The target is the cyclophilin TM1367-like domain-containing protein from a Thermoprotei archaeon.

Target sequence: MVESFISIAFYHKDEEIARGYLRRSIAPLTITKIIDNMPIQGRIFFLGNIAYVILDKTFPPENSVRELKEGDIFYWPLGKGFGIALKTHIFRYKVNLLGKITEGLERIAQLKKGSLITIVKTERLSENS

Starting binder sequence: DEAERMIRKLIRKIKKLIRKLRKTKDPDKRSLLKAEIKHAVIMIYFILMGDEDDEEVLAEIAEFFEDDQ

Backbone model:
């Protein structure tokens, strides 16, 4: 069964700093390939009102837009970036929307440029031993 | 013009980073240097392909140059 929403988490120095989800219906081809390459590890950089991690793979535009809302997760084809919108704004380039940050956006925004982060697919588990 | 001067500064920074990368053996430091080079290249593309009035991007570029030293 193909999940419509995929939960993801962001780690820095082995500490979970943020959570979000990807919604497959928005960009099914891009999201499928991104999930297949998780865990994604890379260094975060900031440019204007976005944060991004450079991926080593390129994906074509898919249902791309310029309007970003605070917390949006997107793929930025020009920068080859897994991106996060830090504020609501119109981005200069079209991006593939992927999902949304649900927790920890401010912790992402406070990272030092070049910080190593790991992005993983996670399960929604309410009970852990 | 101002954009051209900033691009020349970014190119010089990239050359310095490449030279530093050639002399660096530590995998973690190499990973950071590679990422910094990629980010600098992206900033050049942002200047070349973007609006001339994007002051936030220009400020990010200026901050990056301050980190050079």
């Amino acid at each position: 069964m193909v999940e419509s929403f995929i939960s993801i988490a962001f780690y820095h120095k082995d500490e979970e700093i943020a959570r979000g989800y990807l919604r497959r219906s928005i960009a099914p081809l891009t999201i499928t390939k991104i999930i297949d390459n998780m865990p994604i590890q890379g260094r975060i950089f900031f440019l204007g009102n976005i944060a991004y991690v450079i991926l080593d793979k390129t994906f074509p535009p898919e249902n791309s837009v310029r309007e970003l809302k605070e917390g949006d997760i997107f793929y930025w084809p020009l920068g080859k970036g897994f991106g996060i919108a830090l504020k609501t704004h119109i981005f200069r380039y079209k991006v593939n929307l992927l999902g949304k940050i649900t927790e920890g956006l401010e912790r992402i925004a406070q990272l030092k440029k070049g910080s190593l982060i790991t992005i993983v697919k996670t399960e929604r588990l309410s009970e852990n031993s | 013009d101002e954009a051209e001067r900033m691009i020349r500064k970014l190119i010089r920074k990239i050359k310095k980073l490449i030279r530093k990368l050639r002399k660096t053996k530590d995998p973690d430091k190499r990973s950071l240097l590679k990422a910094e080079i990629k980010h600098a290249v992206i900033m050049i593309y942002f200047i070349l392909m973007g609006d001339e009035d994007d002051e936030e991007v220009l400020a990010e570029i200026a901050e990056f140059f301050e980190d050079d030293q």

All structures and binding outcomes described here are computed predictions, not measurements.

## Round 1: E36A and E56K

E36A removes a negative charge from the binder's second helix, and E56K reverses one on the third. The starting design has no reliable placement on the target, so neither glutamate has known contacts. Predicted binding is about the same. The variant's placement is also uncertain, and the starting design remains the parent sequence.

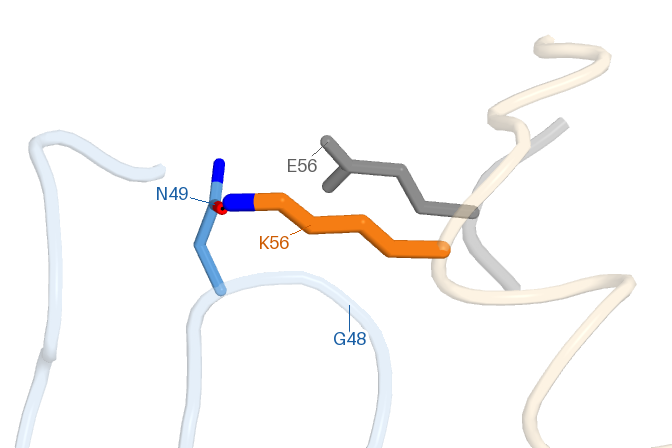
E56K near target Gly48 and Asn49, with the old binder overlaid on the new pose, the old side chain in gray, the new one in orange and target residues in blue. These views use one predicted model apiece and draw its polar contacts as dashes; the text follows the consensus of the predictions, so the two can differ.

## Round 2: D28M, A35I and F46S

On helix 2, D28M and A35I add hydrophobic bulk while F46S removes an aromatic ring, all at positions whose contacts are unknown. Predicted binding is weaker, and the mutations are dropped. Without a trustworthy pose, the contacts cannot explain why.

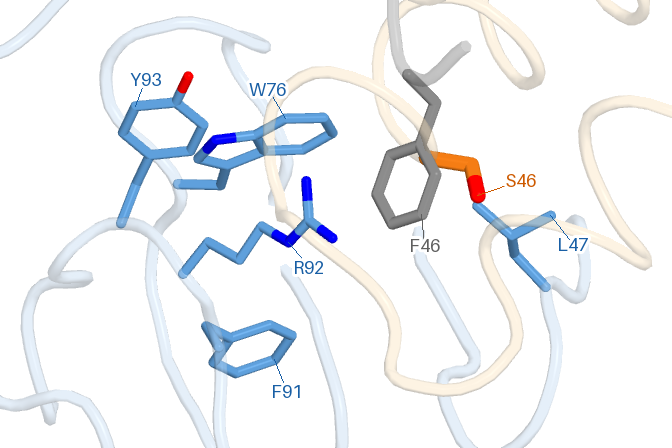
F46S with target Leu47, Trp76, Phe91, Arg92 and Tyr93.

## Round 3: L32Q and E63Y

L32Q makes a helix 2 side chain polar, and E63Y puts an aromatic ring on helix 3. Neither original residue has an established partner. The result is a predicted loss, and the parent sequence stays. The variant's position on the target is too uncertain to suggest a cause.

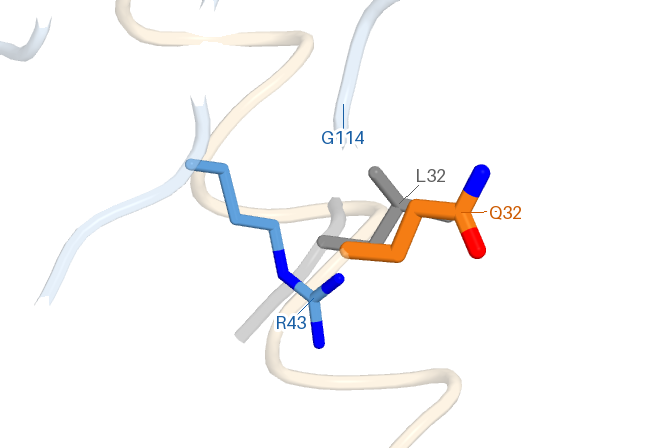
L32Q beside target Arg43 and Gly114.

## Round 4: Y45M, F46S and E60D

Y45M and F46S replace neighboring aromatics on helix 2, and E60D shortens an acid on helix 3. What the old residues touch is again unknown. Predicted binding is stronger, and this variant becomes the parent sequence.

The binder now has a well-defined pose. Its Met45 rests against target Leu78, and its Ser46 grazes target Leu47 and Leu78. Binder Asp60 lies against target Leu47 and hydrogen-bonds to the backbone of target Gly48. Removing two large rings may let helix 2 settle onto the surface, but no mutation can take sole credit, and F46S was also part of round 2's predicted loss.

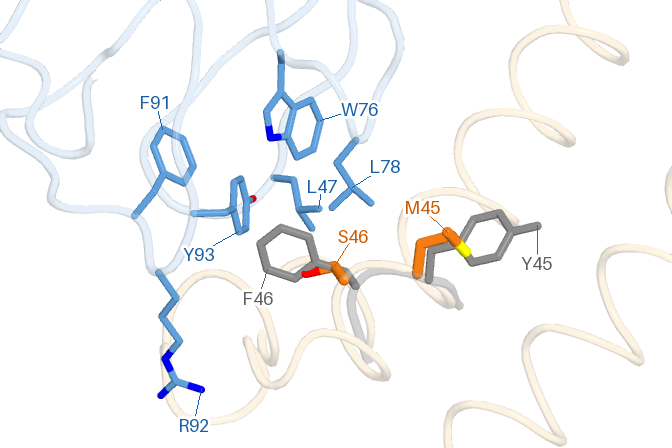
F46S and Y45M among target Leu47, Trp76, Leu78, Phe91, Arg92 and Tyr93.

## Round 5: G50A and I61V

G50A adds a methyl group to the loop after helix 2, and I61V takes one from helix 3. Neither old residue consistently touches the target. Predicted binding is essentially unchanged, so neither mutation is kept. Binder Ala50 only brushes target Arg92, as binder Val61 does target Leu47, probably too lightly to matter.

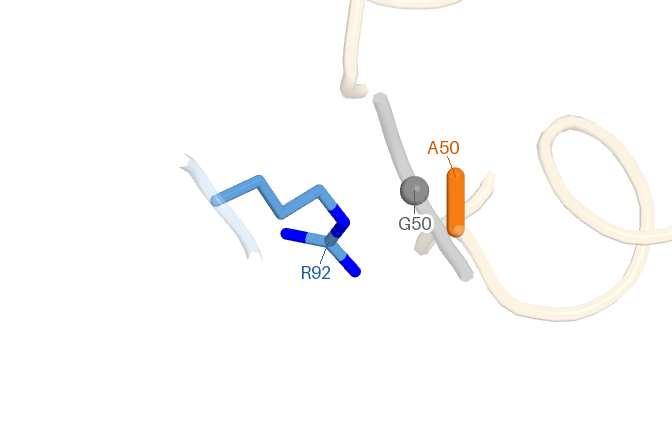
G50A next to target Arg92.

## Round 6: A35V and H39Y

A35V and H39Y enlarge two residues a turn apart on helix 2. Binder Ala35 sits against target Arg43 and Phe45, while binder His39 contacts target Phe45 and Tyr52 and hydrogen-bonds to the latter.

The pair brings a large predicted loss and is discarded. The binder can no longer be placed reliably. Either larger side chain could crowd target Phe45, and tyrosine may be unable to reproduce histidine's hydrogen bond geometry.

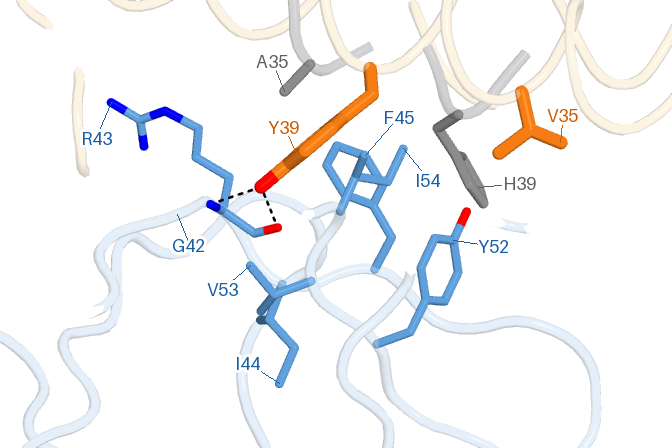
H39Y and A35V with target residues including Arg43, Phe45, Tyr52 and Ile54.

## Round 7: L32I, A35V and E63S

This round combines L32I, A35V and E63S. Binder Leu32 leans on target Arg43 and Gly114, near binder Ala35 on target Arg43 and Phe45. Binder Glu63 has no consistent partner.

Predicted binding is much weaker, and the parent sequence stands. The pose is again uncertain. Valine branches close to the backbone, which can be awkward in a tightly seated helix. Its presence in both this round and the last makes it a suspect, though it has not been tested alone.

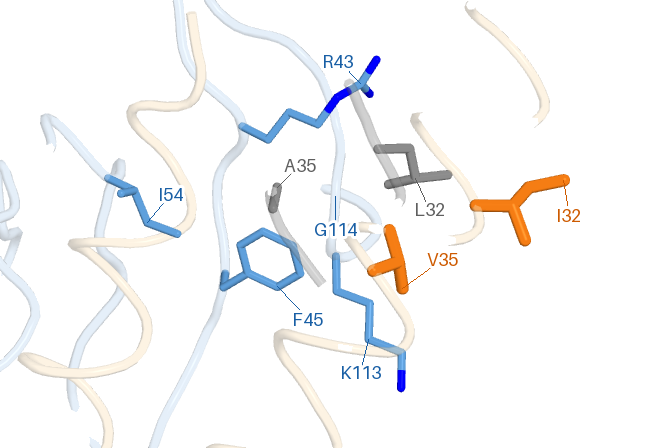
L32I and A35V overlaid on the parent's pose, with target Arg43, Phe45, Ile54, Lys113 and Gly114.

## Round 8: A35L, H39K and E56L

A35L and H39K alter two binder residues that meet target Phe45, and E56L replaces a glutamate that just reaches target Asn49. The predicted loss is large, and nothing carries forward. No dependable pose remains. Leucine may be too big for alanine's space, while flexible, charged lysine is probably a poor substitute for a histidine ring beside target Phe45 and Tyr52.

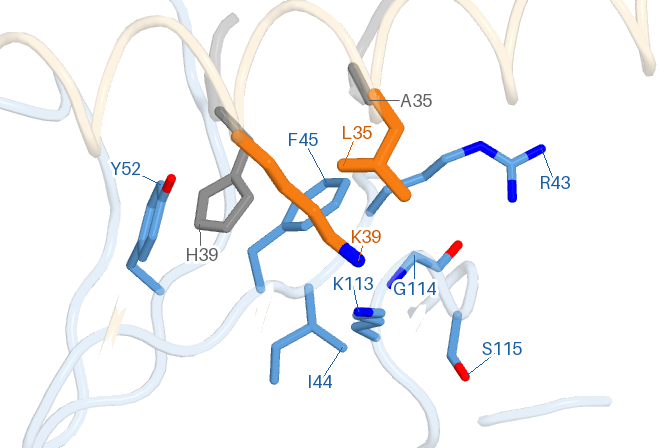
H39K and A35L overlaid on the parent's pose, with target residues including Arg43, Phe45, Tyr52 and Lys113.

## Round 9: K38H and S46L

K38H replaces a lysine that lies along target Ile54 and forms a salt bridge with target Asp56. S46L enlarges the serine that skims target Leu47 and Leu78. Predicted binding holds level, and the parent sequence is retained.

Binder His38 contacts target Ile54 and Lys80, and binder Leu46 nestles against target Leu47, Trp76 and Tyr93. Binder Phe64 gains a backbone hydrogen bond to target Lys113. However, the salt bridge disappears and binder Met43 leaves target Leu47, so the changes may cancel out.

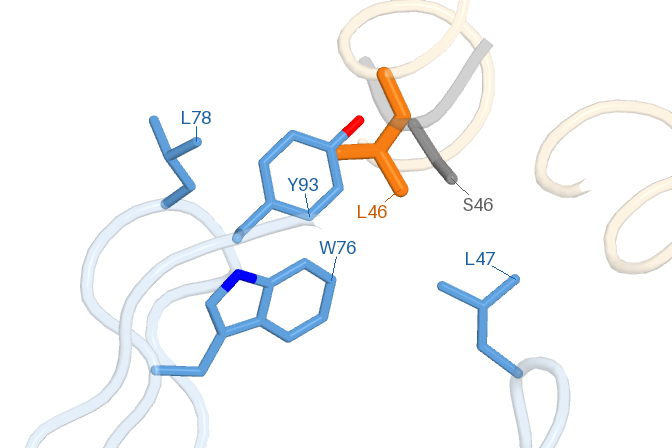
S46L among target Leu47, Trp76, Leu78 and Tyr93.

## Round 10: M45L and D53G

M45L changes the methionine resting on target Leu78, and D53G replaces a loop aspartate with no lasting target contact. Predicted binding is far weaker, so both are dropped. The variant lacks a credible pose. Branched leucine may fit less easily than methionine, or glycine may loosen the loop that positions helix 3.

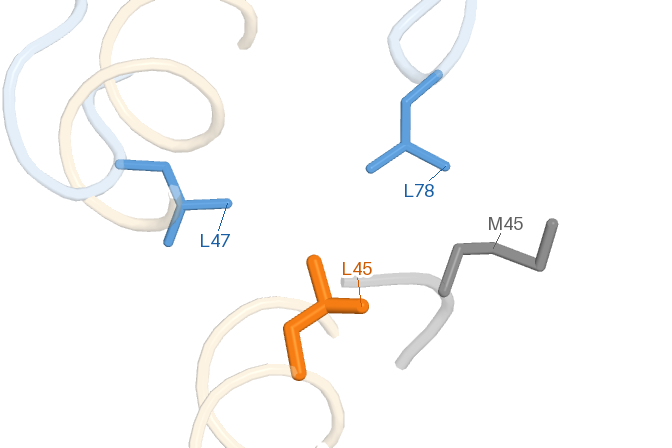
M45L overlaid on the parent's pose, near target Leu47 and Leu78.

## Round 11: M6L and E36S

M6L changes a helix 1 residue with no regular target contact, and E36S shortens a helix 2 glutamate lying against target Phe45. This is a predicted gain, and both mutations enter the parent sequence.

Binder Leu6 stays off the target, binder Ser36 only grazes target Phe45, and binder Asp67 picks up a contact with target Lys113. Withdrawing a charged group from a hydrophobic ring may help, although Leu6 could also contribute through the binder's own fold.

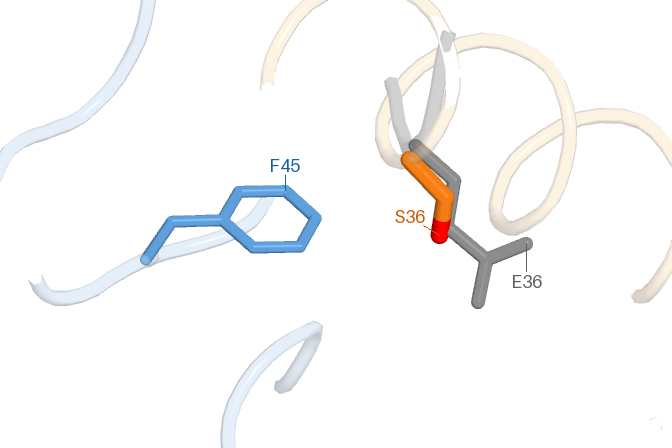
E36S beside target Phe45.

## Round 12: H39I, M45F and D60Y

H39I removes the histidine at target Phe45 and Tyr52, and M45F changes the methionine at target Leu78. D60Y replaces the aspartate that touches target Leu47 and hydrogen-bonds to target Gly48.

A large predicted loss follows, leaving the parent sequence as it is. The binder's placement becomes unreliable. Isoleucine cannot supply histidine's hydrogen bond, and the new rings may be too bulky, but these effects cannot be separated.

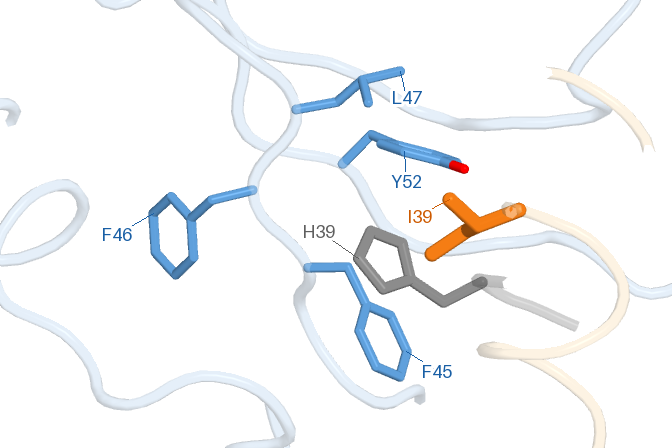
H39I with target Phe45, Phe46, Leu47 and Tyr52.

## Round 13: D28A, K38E and E63L

D28A, K38E and E63L each alter a salt bridge. In the current parent sequence, binder Asp28, Lys38 and Glu63 pair with target Arg43, Asp56 and Lys113, respectively. Asp28 also makes a backbone hydrogen bond with its partner, and Lys38 touches target Ile54.

Predicted binding is much weaker, and the variant is set aside. The pose shifts: binder Ala28 and Leu63 make no stable contacts, and binder Asp67 no longer rests on target Lys113. Binder Glu38 now pairs with that lysine and touches target Phe45. The original charge pairs probably help orient the binder.

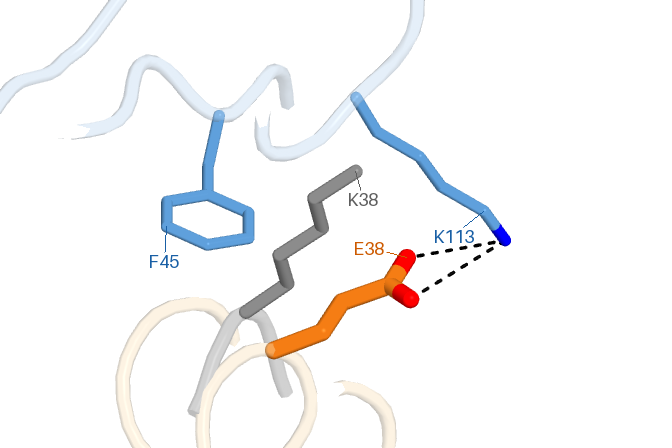
K38E near target Phe45 and Lys113, with the old binder overlaid on the new pose.

## Round 14: S46V and D67S

S46V changes the serine lightly touching target Leu47 and Leu78, while D67S removes an acid salt-bridged to target Lys113. There is no clear change in predicted binding, and neither is kept.

Binder Val46 meets target Trp76 and Tyr93, with a backbone hydrogen bond to the latter, and binder Ser67 hydrogen-bonds to target Lys113. Binder Asp54 and Val57 engage target Arg92. Meanwhile, binder Met45, Met49 and Glu56 lose their contacts with target Leu78, Tyr93 and Gly48, respectively. It looks like an even trade.

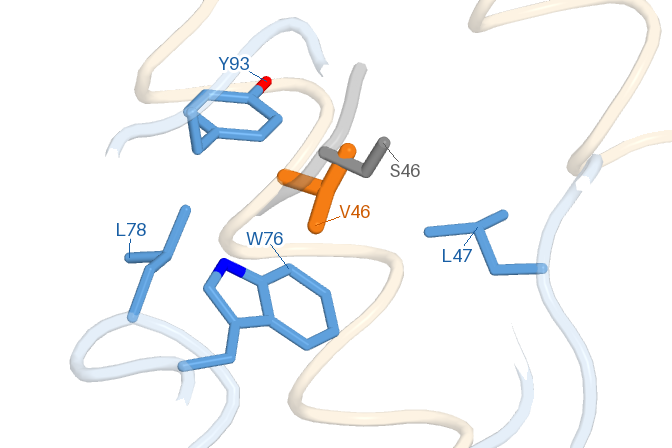
S46V among target Leu47, Trp76, Leu78 and Tyr93.

## Round 15: A35Y, D51E and D67Y

A35Y puts a large ring where alanine meets target Arg43 and Phe45. D51E and D67Y replace aspartates that form salt bridges with target Arg92 and Lys113, respectively. The outcome is a large predicted loss, and all three are discarded.

Binder Tyr35 spreads across target Gly42, Arg43, Phe45 and Ile54, and binder Ser46 gains a hydrogen bond to target Tyr93, but both salt bridges vanish. Despite its wider reach, the tyrosine may keep helix 2 from sitting comfortably.

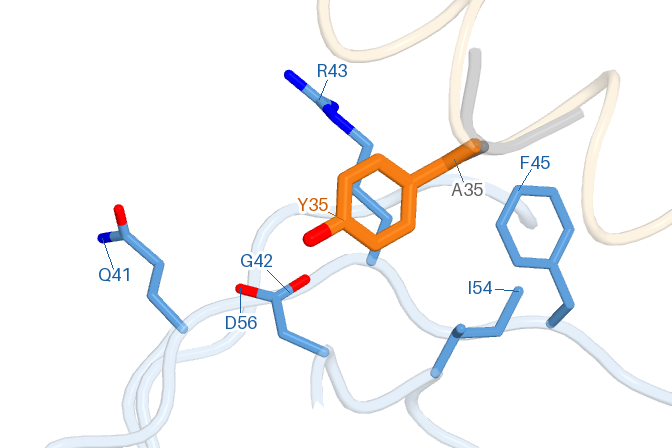
A35Y with target Gln41, Gly42, Arg43, Phe45, Ile54 and Asp56.

## Round 16: A35S, M49V and E63V

A35S adds a hydroxyl beside target Arg43 and Phe45, M49V shortens a loop residue touching target Leu78 and Tyr93, and E63V removes an acid paired with target Lys113. Predicted binding is weaker, so the parent sequence stays.

Binder Ser35 and Val49 keep the same partners, while binder Val63 hardly reaches the lysine. The cost may come from the missing salt bridge or from placing a polar group in a snug, nonpolar contact.

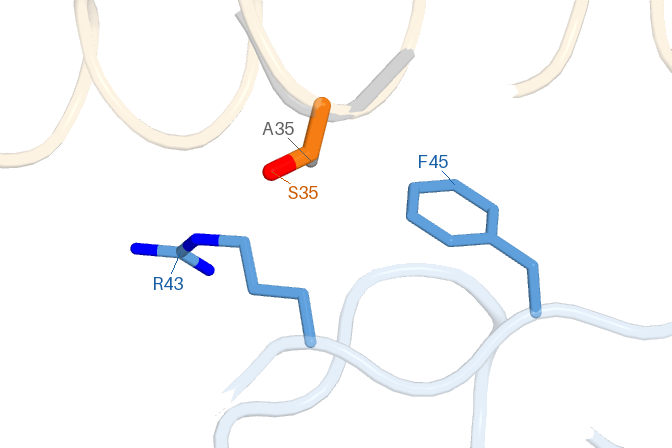
A35S beside target Arg43 and Phe45.

## Round 17: S31D and D51G

S31D puts a negative charge on helix 2, where serine hydrogen-bonds to target Arg43. D51G removes the loop aspartate paired with target Arg92. Predicted binding is much stronger, and both mutations are kept.

Binder Asp31 forms a salt bridge with target Arg43, joining binder Asp28, while binder Gly51 brushes target Tyr93. Binder Ser46 settles against that tyrosine with a backbone hydrogen bond, and binder Asp54 moves against target Arg92. Binder Lys38 loses its salt bridge, and binder Met49 and Glu56 leave target Tyr93 and Gly48, respectively.

A second acid plausibly holds the arginine more firmly, and glycine may let the loop rearrange. Either or both could explain the predicted gain.

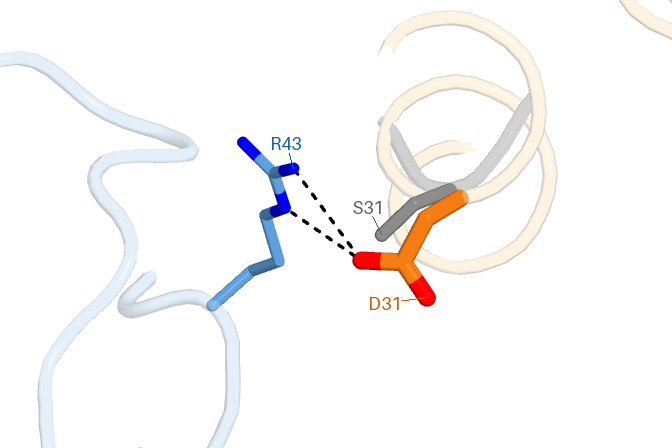
S31D next to target Arg43.

## What this target wants from a binder

The best design overall comes from round 17, with far stronger predicted binding than the start. It carries M6L, S31D, E36S, Y45M, F46S, D51G and E60D.

Final binder sequence: DEAERLIRKLIRKIKKLIRKLRKTKDPDKRDLLKASIKHAVIMIMSILMGGEDDEEVLADIAEFFEDDQ

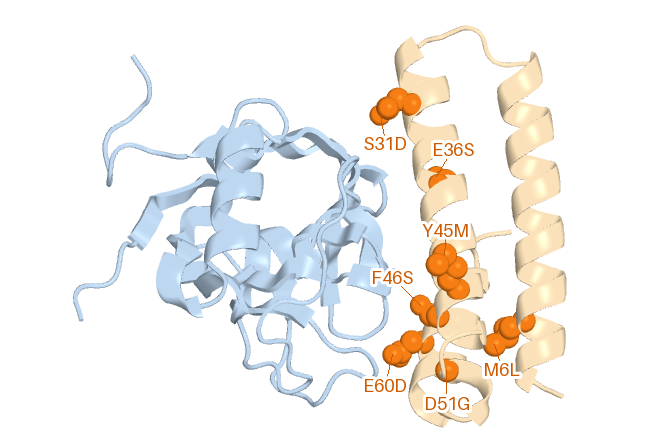
The final complex, with the target in pale blue, the binder in pale orange and side chains that differ from the start as orange spheres.

The predictions favor a binder whose second helix carries most of the interface. At one end, they favor acids at binder positions 28 and 31 to pair with target Arg43, with Leu32 alongside. Around target Phe45, they favor a tiny alanine at binder position 35, a small neutral residue at 36, and a histidine at 39 that hydrogen-bonds to target Tyr52.

Farther along, the binder's hydrophobic Ile42 covers target Tyr52, Ile54, Trp76 and Gly79, and its Met43 and Met49 meet target Leu47 and Leu78, respectively. Methionine at binder position 45 and serine at 46 are favored over the original aromatics, although Met45 is not among the final contacts and position 46 appears to tolerate leucine or valine. Beyond the helix, binder Gly50, Asp54 and Val57 engage target Arg92, perhaps helped by a flexible Gly51, while binder Asp60 rests on target Gly48.

The changes to avoid are replacing binder Ala35 or His39, and stripping several charge pairs at once. Every such variant gives a predicted loss, though each carries multiple mutations, so the blame is inferred. Extra contacts alone do not ensure a predicted gain: the designs that fare best keep side chains compact near target Phe45 and offer acids to target Arg43 and Arg92.